# Supplementary Note: Sequential Side-Chain Edits in a Nanobody Against a Transposase Family Protein

The target is a transposase family protein from Alphaproteobacteria; the sequence shown may be one domain of it.

Target sequence: MERRGSKRFAEQISQALRAEFGGNPSSVKTVARLVNANERAVKNWFDAVNGPNGEFLIRLCRHSDQVLETVLLLSGRTELVKIRNILCAKEKLRQILALLEEIESANPDS

Starting nanobody: DVQLQASGGGSVQAGGSLRLSCVASQNISDFVLMGWYRQVPGSQRERVALIADDDTYYAGSVEGRFTISRDNAKNSIYLQMNNLKPEDSAVYYCRADDDDVYWGQGTQVTVSS

Here is the predicted structure of the unmutated complex.
């Protein structure tokens, strides 16, 4: 049970890192530079051997929405993921309304 | 106060090409990572291509069709997009990372069938 939970965390972080930065050997070097970690530790994260500690996890969240979303989902805070999606949708609606107002100005009787 | 300015979007028919440009307000050699992301409404931004030093990475859906490149003298990165498909339609964003993450304003790419 505990070992399976630790494996799930490591696998989910690995998936997020690969989605964000790719799965190339050079991705390890890049992430190590971004979060100031040694390359062996980062390689272990990519290979799901283990997950990052809390300090490195926070640094990864700074550089990766994929890692941040993974943490939110694993912690059961799906409402925070939904709020972010709602804010994105609200910004798109604002852009559409601005376009419609521009069209109405070009066709005043519409 | 890093500014990234993306341009080169537009409308094109399927099979066509576009070239996106992103100009940074500082020397791009100072960044650990630069790249291109894209977003359709209601979805998360997705990675299209990244460049770090001489290494490049691509999303599987664009590999072989898109090429990211860098010109340090012009403080710019580029995305050459060939054989465009309707599913490539999105707002494309330029990204750069040092200790922080910086995003440019998007440029719309629309591919019609």
């Amino acid at each position: 049970m505990e070992r399976r939970g630790s494996k799930r965390f490591a696998e989910q972080i690995s998936q997020a890192l690969r989605a964000e930065f790719g799965g190339n050997p050079s991705s390890v070097k890049t992430v190590a530079r971004l979060v100031n970690a040694n390359e062996r530790a980062v390689k272990n994260w990519f290979d799901a051997v283990n997950g990052p500690n809390g300090e490195f996890l926070i640094r990864l969240c700074r550089h990766s929405d994929q890692v941040l979303e993974t943490v939110l989902l694993l912690s059961g805070r799906t409402e925070l993921v939904k709020i972010r999606n709602i804010l994105c949708a609200k910004e798109k609606l604002r852009q559409i309304l601005a376009l419609l107002e521009e069209i109405e100005s070009a066709n005043p009787d519409s | 106060d890093v500014q990234l300015q993306a341009s080169g979007g537009g409308s094109v028919q399927a099979g066509g090409s576009l070239r996106l440009s992103c100009v940074a307000s500082q020397n791009i050699s100072d960044f650990v990572l630069m790249g291109w992301y894209r977003q359709v409404p209601g979805s998360q931004r997705e990675r299209v291509a990244l460049i770090a030093d001489d290494d490049t990475y691509y999303a599987g859906s664009v590999e072989g069709r898109f090429t990211i490149s860098r010109d340090n003298a012009k403080n710019s990165i580029y995305l050459q997009m060939n054989n465009l498909k309707p599913e490539d339609s999105a707002v494309y964003y330029c990204r750069a990372d040092d200790d922080d993450v910086y995003w440019g304003q998007g440029t719309q790419v629309t591919v019609s069938s």

Every structure here is a computed model, and every outcome is a predicted interface score, not a measured affinity. Residues are numbered sequentially along each chain as shown, not by an antibody scheme.

## Step 1: tyrosine 57 to serine, with aspartate 97 to glutamate

This pair, one edit in CDR2 and one in CDR3, scores far below the starting design, which remains the template. Tyr57 hydrogen-bonds to target Ser26 and Thr30 and lies against Ser26 and Ser27; Asp97 contacts target Leu34 and His63 and hydrogen-bonds to His63. The model gives no reliable placement for the variant. Serine offers much less surface than tyrosine, a possible factor, but the two edits cannot be separated.

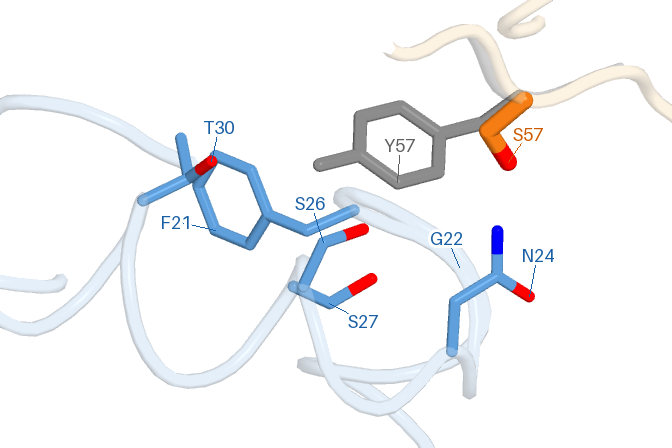
Close-up of tyrosine 57 to serine, with the old side chain gray, the new one orange and target residues, including Ser26, Ser27 and Thr30, blue; the variant is laid onto the earlier pose. In every panel, a dashed line is a polar contact in that particular model; only those that persist from model to model count as bonds in the text.

## Step 2: arginine 95 to aspartate, with aspartate 98 to glutamate

By the model, this CDR3 double edit is less likely to bind than the template, which stays unchanged. Arg95 forms a salt bridge with target Glu20 and hydrogen-bonds to the backbone of His63, whereas Asp98 makes only marginal contact with Leu34 and His63. The variant's own contacts cannot be read with confidence. Reversing the charge at 95 would set aspartate against Glu20, a likely source of repulsion, though the edit at 98 came with it.

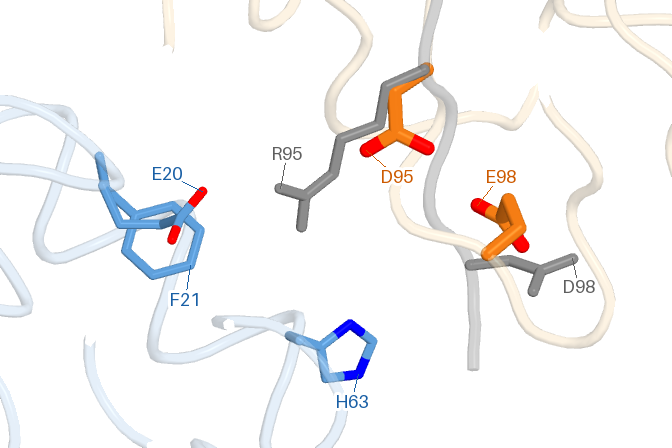
Close-up of arginine 95 to aspartate and aspartate 98 to glutamate, laid onto the earlier pose, with target Glu20, Phe21 and His63.

## Step 3: valine 32 to isoleucine, with valine 101 to methionine

The pair, in CDR1 and CDR3, scores above the template and is carried forward. Ile32 still rests on target Arg33 and Leu34, and Met101 still touches His63. Elsewhere, Tyr37 adds a hydrogen bond to the backbone of Glu20, Gln44 exchanges Arg84 for Glu69, and Arg47 trades its bond to the Glu20 backbone for contact with Phe21. Both new side chains are larger and remain nonpolar, which may fill the same contacts better; their shares of the gain are unknown.

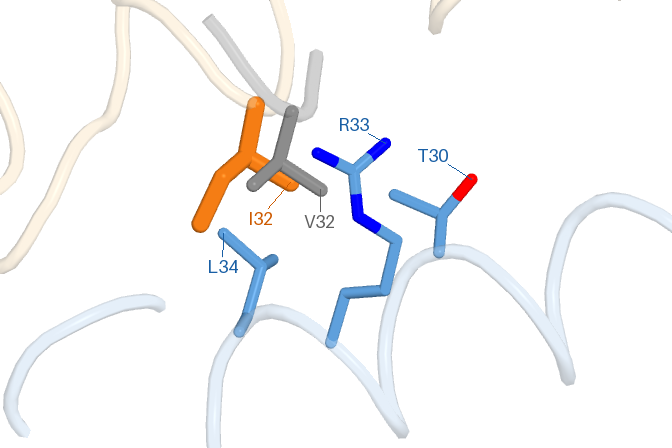
Close-up of valine 32 to isoleucine beside target Thr30, Arg33 and Leu34.

## Step 4: tyrosine 57 to threonine, with arginine 95 to lysine

Again the score rises above the template, and both edits are kept. In CDR2, Tyr57 had contacted target Ser26 and Ser27 and hydrogen-bonded to Thr30; Thr57 instead hydrogen-bonds to Asn24. In CDR3, Lys95 retains both the salt bridge with Glu20 and the hydrogen bond to the His63 backbone, as expected when one positive side chain replaces another. Arg47 gains hydrogen bonds to the backbone of Ala19 and Glu20, while Tyr37 loses one to Glu20 and Asp99 one to His63. Neither edit can claim the improvement alone.

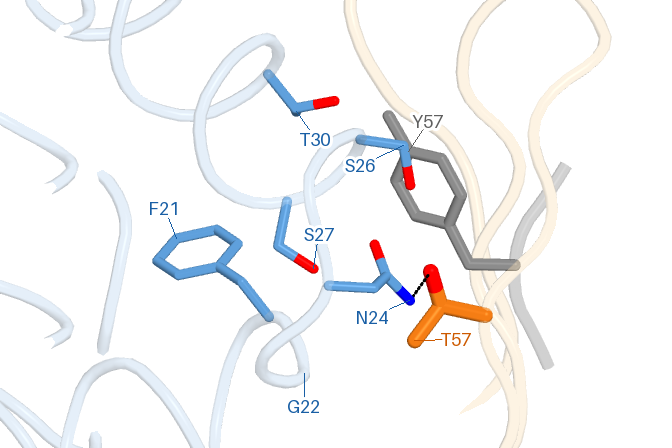
Close-up of tyrosine 57 to threonine near target Asn24, Ser26, Ser27 and Thr30.

## Step 5: lysine 95 to tyrosine

Alone, this CDR3 edit drops the score far below the template, which is retained. Lys95 pairs with target Glu20 and hydrogen-bonds to the His63 backbone. No dependable pose shows what Tyr95 does instead, but tyrosine carries no positive charge to answer Glu20, the probable reason for the fall.

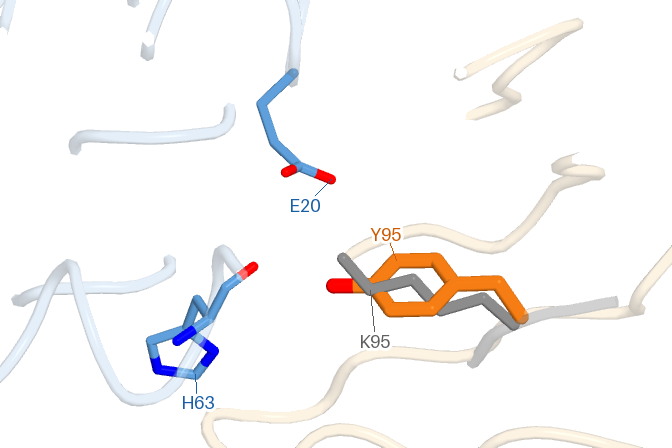
Close-up of lysine 95 to tyrosine, laid onto the earlier pose, with target Glu20 and His63.

## Step 6: aspartate 99 to serine

The score is essentially level with the template, and the edit is not carried forward. Residue 99, in CDR3, uses its own backbone to hydrogen-bond to target Arg62, and it does so with either side chain. That probably explains why the swap matters so little.

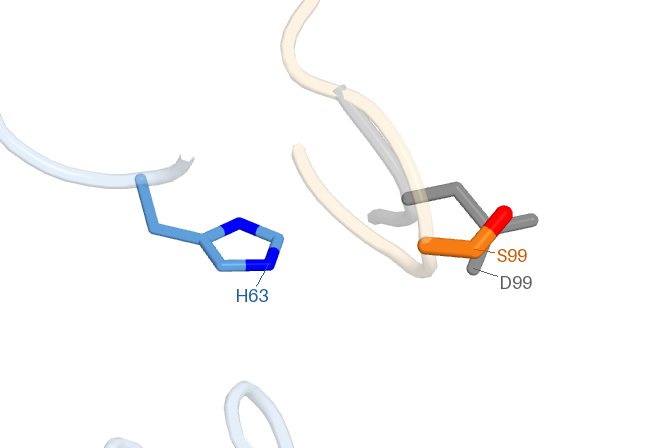
Close-up of aspartate 99 to serine, with target His63.

## Step 7: isoleucine 32 to alanine

This single CDR1 edit is less likely to bind, by the model, so isoleucine stays in the template. Ala32 still touches target Arg33 and Leu34, but with a much smaller nonpolar side chain, which plausibly weakens the contact. The nearby contact between the binder's Ala52 and target Thr30 also disappears.

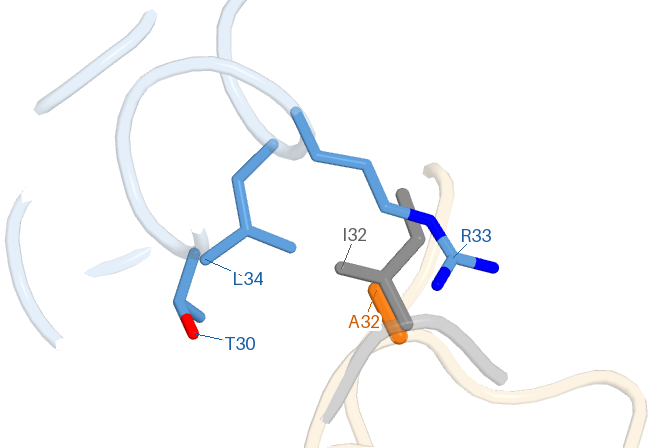
Close-up of isoleucine 32 to alanine beside target Thr30, Arg33 and Leu34.

## Step 8: isoleucine 32 to glutamine, with lysine 95 to histidine

The CDR1 and CDR3 edits together score far below the template, which does not change. Ile32 covers target Arg33 and Leu34; Lys95 holds Glu20 and the His63 backbone. The variant has no trustworthy pose. Glutamine puts a polar group where a nonpolar one sat, and histidine is usually a weaker carrier of positive charge than lysine; either could contribute.

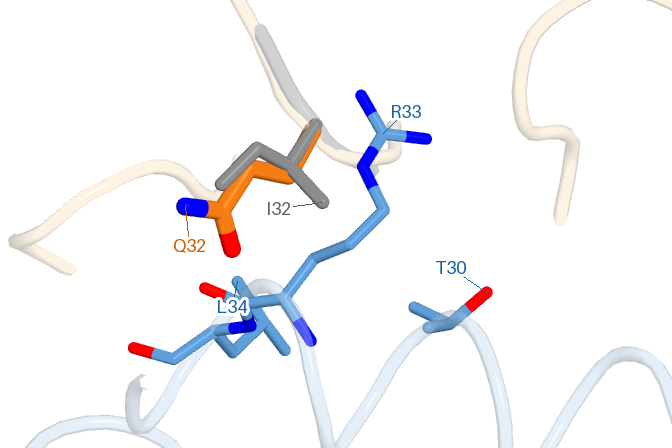
Close-up of isoleucine 32 to glutamine, laid onto the earlier pose, with target Thr30, Arg33 and Leu34.

## Step 9: aspartate 55 to glutamate, with threonine 57 to tyrosine

Both edits lie in CDR2, and together they fall far below the template, which is kept. Asp55 had rested against target Ser26, a contact that nearly vanishes with Glu55. Tyr57 touches Asn24 but lacks threonine's hydrogen bond to it. Two contacts are also lost elsewhere: Ala52 with Thr30, and the salt bridge between Asp100 and Arg62. Tyrosine's bulk may disturb this region, but Glu55 changes it too.

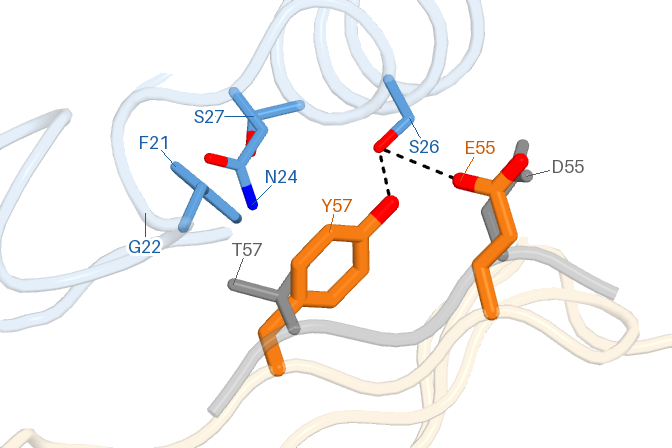
Close-up of threonine 57 to tyrosine and aspartate 55 to glutamate near target Asn24, Ser26 and Ser27.

## Step 10: aspartate 53 to tyrosine, with aspartate 98 to asparagine

Little separates this pair from the template in score, and neither edit is adopted. In CDR2, Asp53 forms a salt bridge with target Arg33; Tyr53 replaces it with a hydrogen bond and direct contact to the same residue, which may offset the lost charge. In CDR3, residue 98 remains at the edge of Leu34 and His63. Ala52 loses its contact with Thr30.

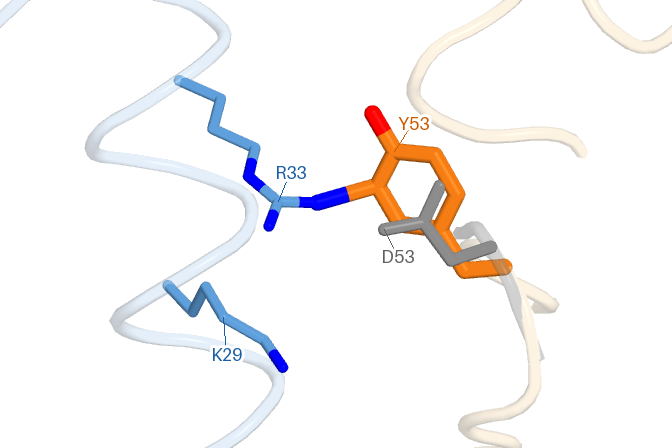
Close-up of aspartate 53 to tyrosine, with target Lys29 and Arg33.

## Step 11: isoleucine 32 to phenylalanine, with aspartate 53 to serine

The model puts this CDR1 and CDR2 combination far below the template, which stands. Ile32 lies on target Arg33 and Leu34, while Asp53 pairs with Arg33. The variant's placement is unreliable. Serine is too short and uncharged to replace the salt bridge, and phenylalanine is bulkier than isoleucine; which matters more is unresolved.

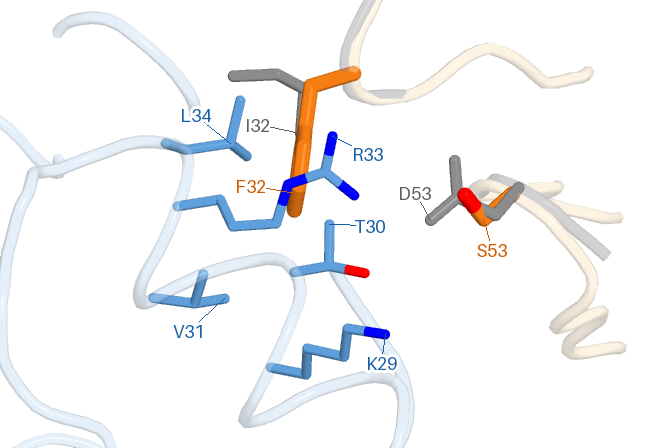
Close-up of isoleucine 32 to phenylalanine and aspartate 53 to serine, laid onto the earlier pose, with target Lys29, Thr30, Arg33 and Leu34.

## Step 12: aspartate 53 to histidine, with aspartate 100 to proline

Binding is predicted to be much less likely with these edits in CDR2 and CDR3, and the template is unchanged. They remove two acidic residues that form salt bridges, Asp53 with target Arg33 and Asp100 with target Arg62. No firm pose shows what follows. Proline also stiffens the backbone, which could disturb CDR3, but the effects are not separable.

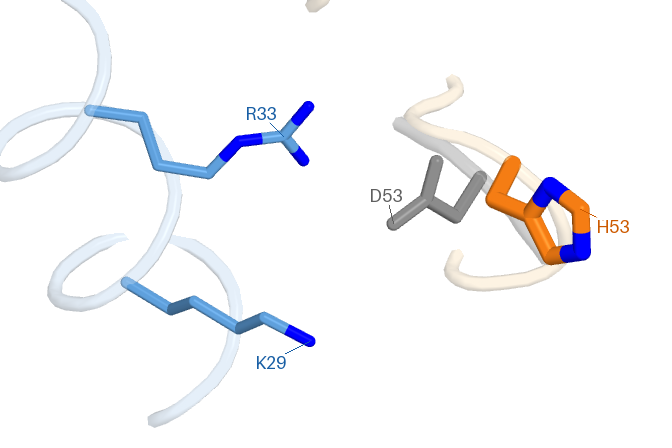
Close-up of aspartate 53 to histidine, laid onto the earlier pose, with target Lys29 and Arg33.

## Step 13: alanine 52 to lysine, with aspartate 100 to methionine

This pair also lands far below the template, and neither edit is retained. Ala52, in CDR2, sits against target Thr30; Asp100, in CDR3, pairs with Arg62. The new contacts cannot be assigned. Lysine is much larger than alanine and may not fit beside Thr30, though methionine's part remains open.

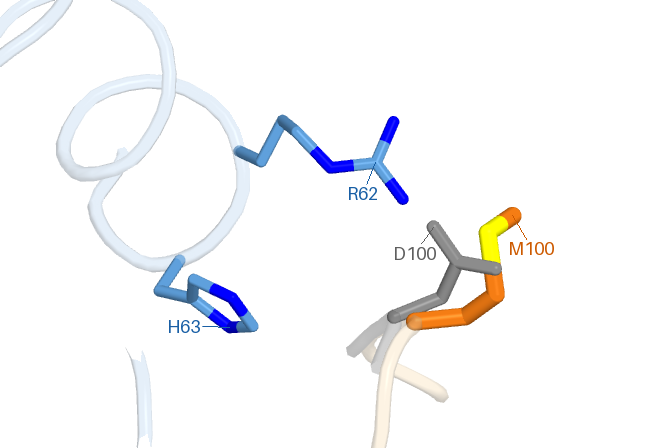
Close-up of aspartate 100 to methionine, laid onto the earlier pose, with target Arg62 and His63.

## Step 14: aspartate 100 to lysine

The single CDR3 edit scores above the template and becomes part of it. Lys100 gives up the salt bridge with target Arg62 but still lies against that residue, and neighboring Met101 adds contact with Ser64. Since lysine and arginine are both positively charged, the listed contacts do not readily explain the gain.

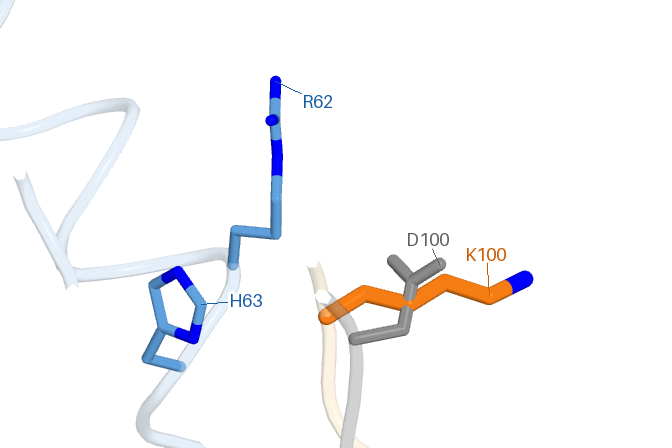
Close-up of aspartate 100 to lysine, with target Arg62 and His63.

## Step 15: threonine 57 to phenylalanine, with methionine 101 to valine

By the model, the double edit is less likely to bind than the template, which keeps Thr57 and Met101. In CDR2, Phe57 exchanges the hydrogen bond to target Asn24 for contact with Ser26 and Ser27. In CDR3, Val101 still meets His63 but no longer reaches Ser64. Asp55 gains a hydrogen bond to Ser26, and Arg47 loses one to the Glu20 backbone. Phenylalanine cannot hydrogen-bond through its side chain, one possible cost among several changes.

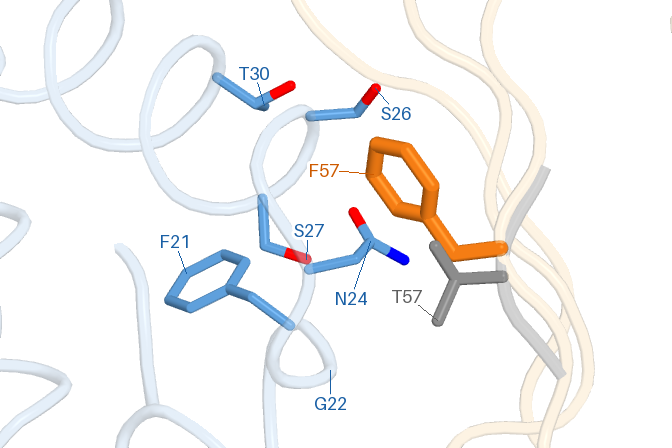
Close-up of threonine 57 to phenylalanine near target Asn24, Ser26, Ser27 and Thr30.

## Step 16: aspartate 98 to glutamate, with lysine 100 to glutamate

These CDR3 edits take the score far below the template, which remains in place. Asp98 has only slight contact with target Leu34 and His63; Lys100 lies against Arg62. The variant has no dependable pose. A negative charge near Arg62 might be expected to help, so simple charge pairing does not account for the result.

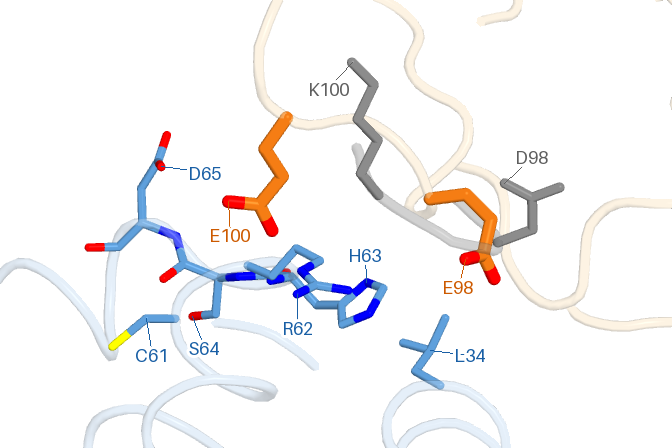
Close-up of lysine 100 to glutamate and aspartate 98 to glutamate, laid onto the earlier pose, with target Leu34, Arg62, His63 and Ser64.

## Step 17: aspartate 55 to tyrosine

On its own, this CDR2 edit scores far below the template, and aspartate is kept. Asp55 touches target Ser26 and forms a salt bridge with Lys29. In the variant the whole pose shifts: Tyr55 hydrogen-bonds to Glu69 and Asn85 and contacts Leu73, Thr78, Val81 and Lys82. Arg47 loses contact with Phe21 and its bond to the Arg18 backbone, and Thr57 loses Asn24. Without a negative charge, tyrosine cannot keep the Lys29 salt bridge, which may help explain the shift.

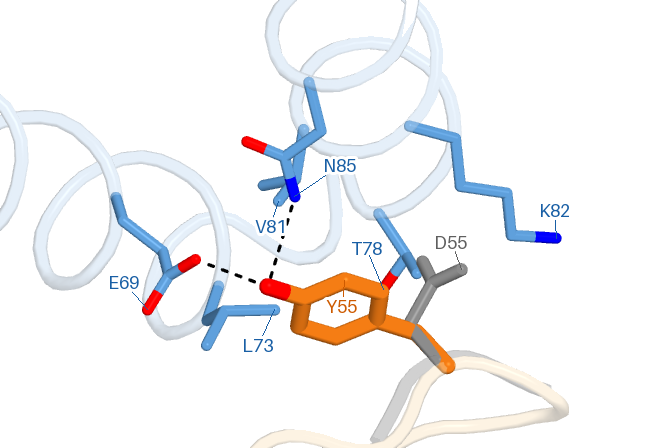
Close-up of aspartate 55 to tyrosine, with the old binder laid onto the new pose and target Glu69, Leu73, Thr78, Val81, Lys82 and Asn85 drawn.

## Final design

The best design is the one reached at step 14, which scores far above the start. It carries Ile32, Thr57, Lys95, Lys100 and Met101.

Final nanobody: DVQLQASGGGSVQAGGSLRLSCVASQNISDFILMGWYRQVPGSQRERVALIADDDTTYAGSVEGRFTISRDNAKNSIYLQMNNLKPEDSAVYYCKADDDKMYWGQGTQVTVSS

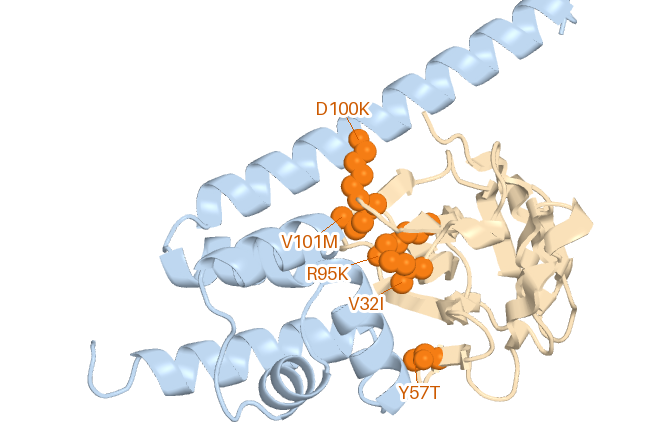
The whole final complex, with the target pale blue, the binder pale orange and the side chains that differ from the start shown as orange spheres.

## What this target wants from a binder

The predictions favor a positive side chain at binder position 95, facing target Glu20 and the His63 backbone. Arginine and lysine both serve; tyrosine alone costs heavily, and aspartate and histidine do poorly in pairs. Position 32 favors a mid-sized nonpolar side chain against Arg33 and Leu34: alanine alone is worse, while glutamine and phenylalanine fail only in company.

In CDR2, aspartate at 55 suits Ser26 and Lys29, and tyrosine there is best avoided. Position 53 should engage Arg33, through aspartate or perhaps tyrosine; serine and histidine appear only in losing pairs. Threonine at 57, bonded to Asn24, is the best choice seen, but every test there included a second edit. Small Ala52 is worth keeping, with the same caution about its lysine variant.

Lysine at 100 is favored over aspartate for reasons the contacts leave unclear, and methionine at 101 accompanies gains without being isolated. Position 99 tolerates serine because its backbone makes the contact. The unedited Leu33 and Leu50 supply nonpolar contact with Phe21, while Arg47 reaches the backbone of Arg18, Ala19 and Glu20; the models give no reason to disturb them.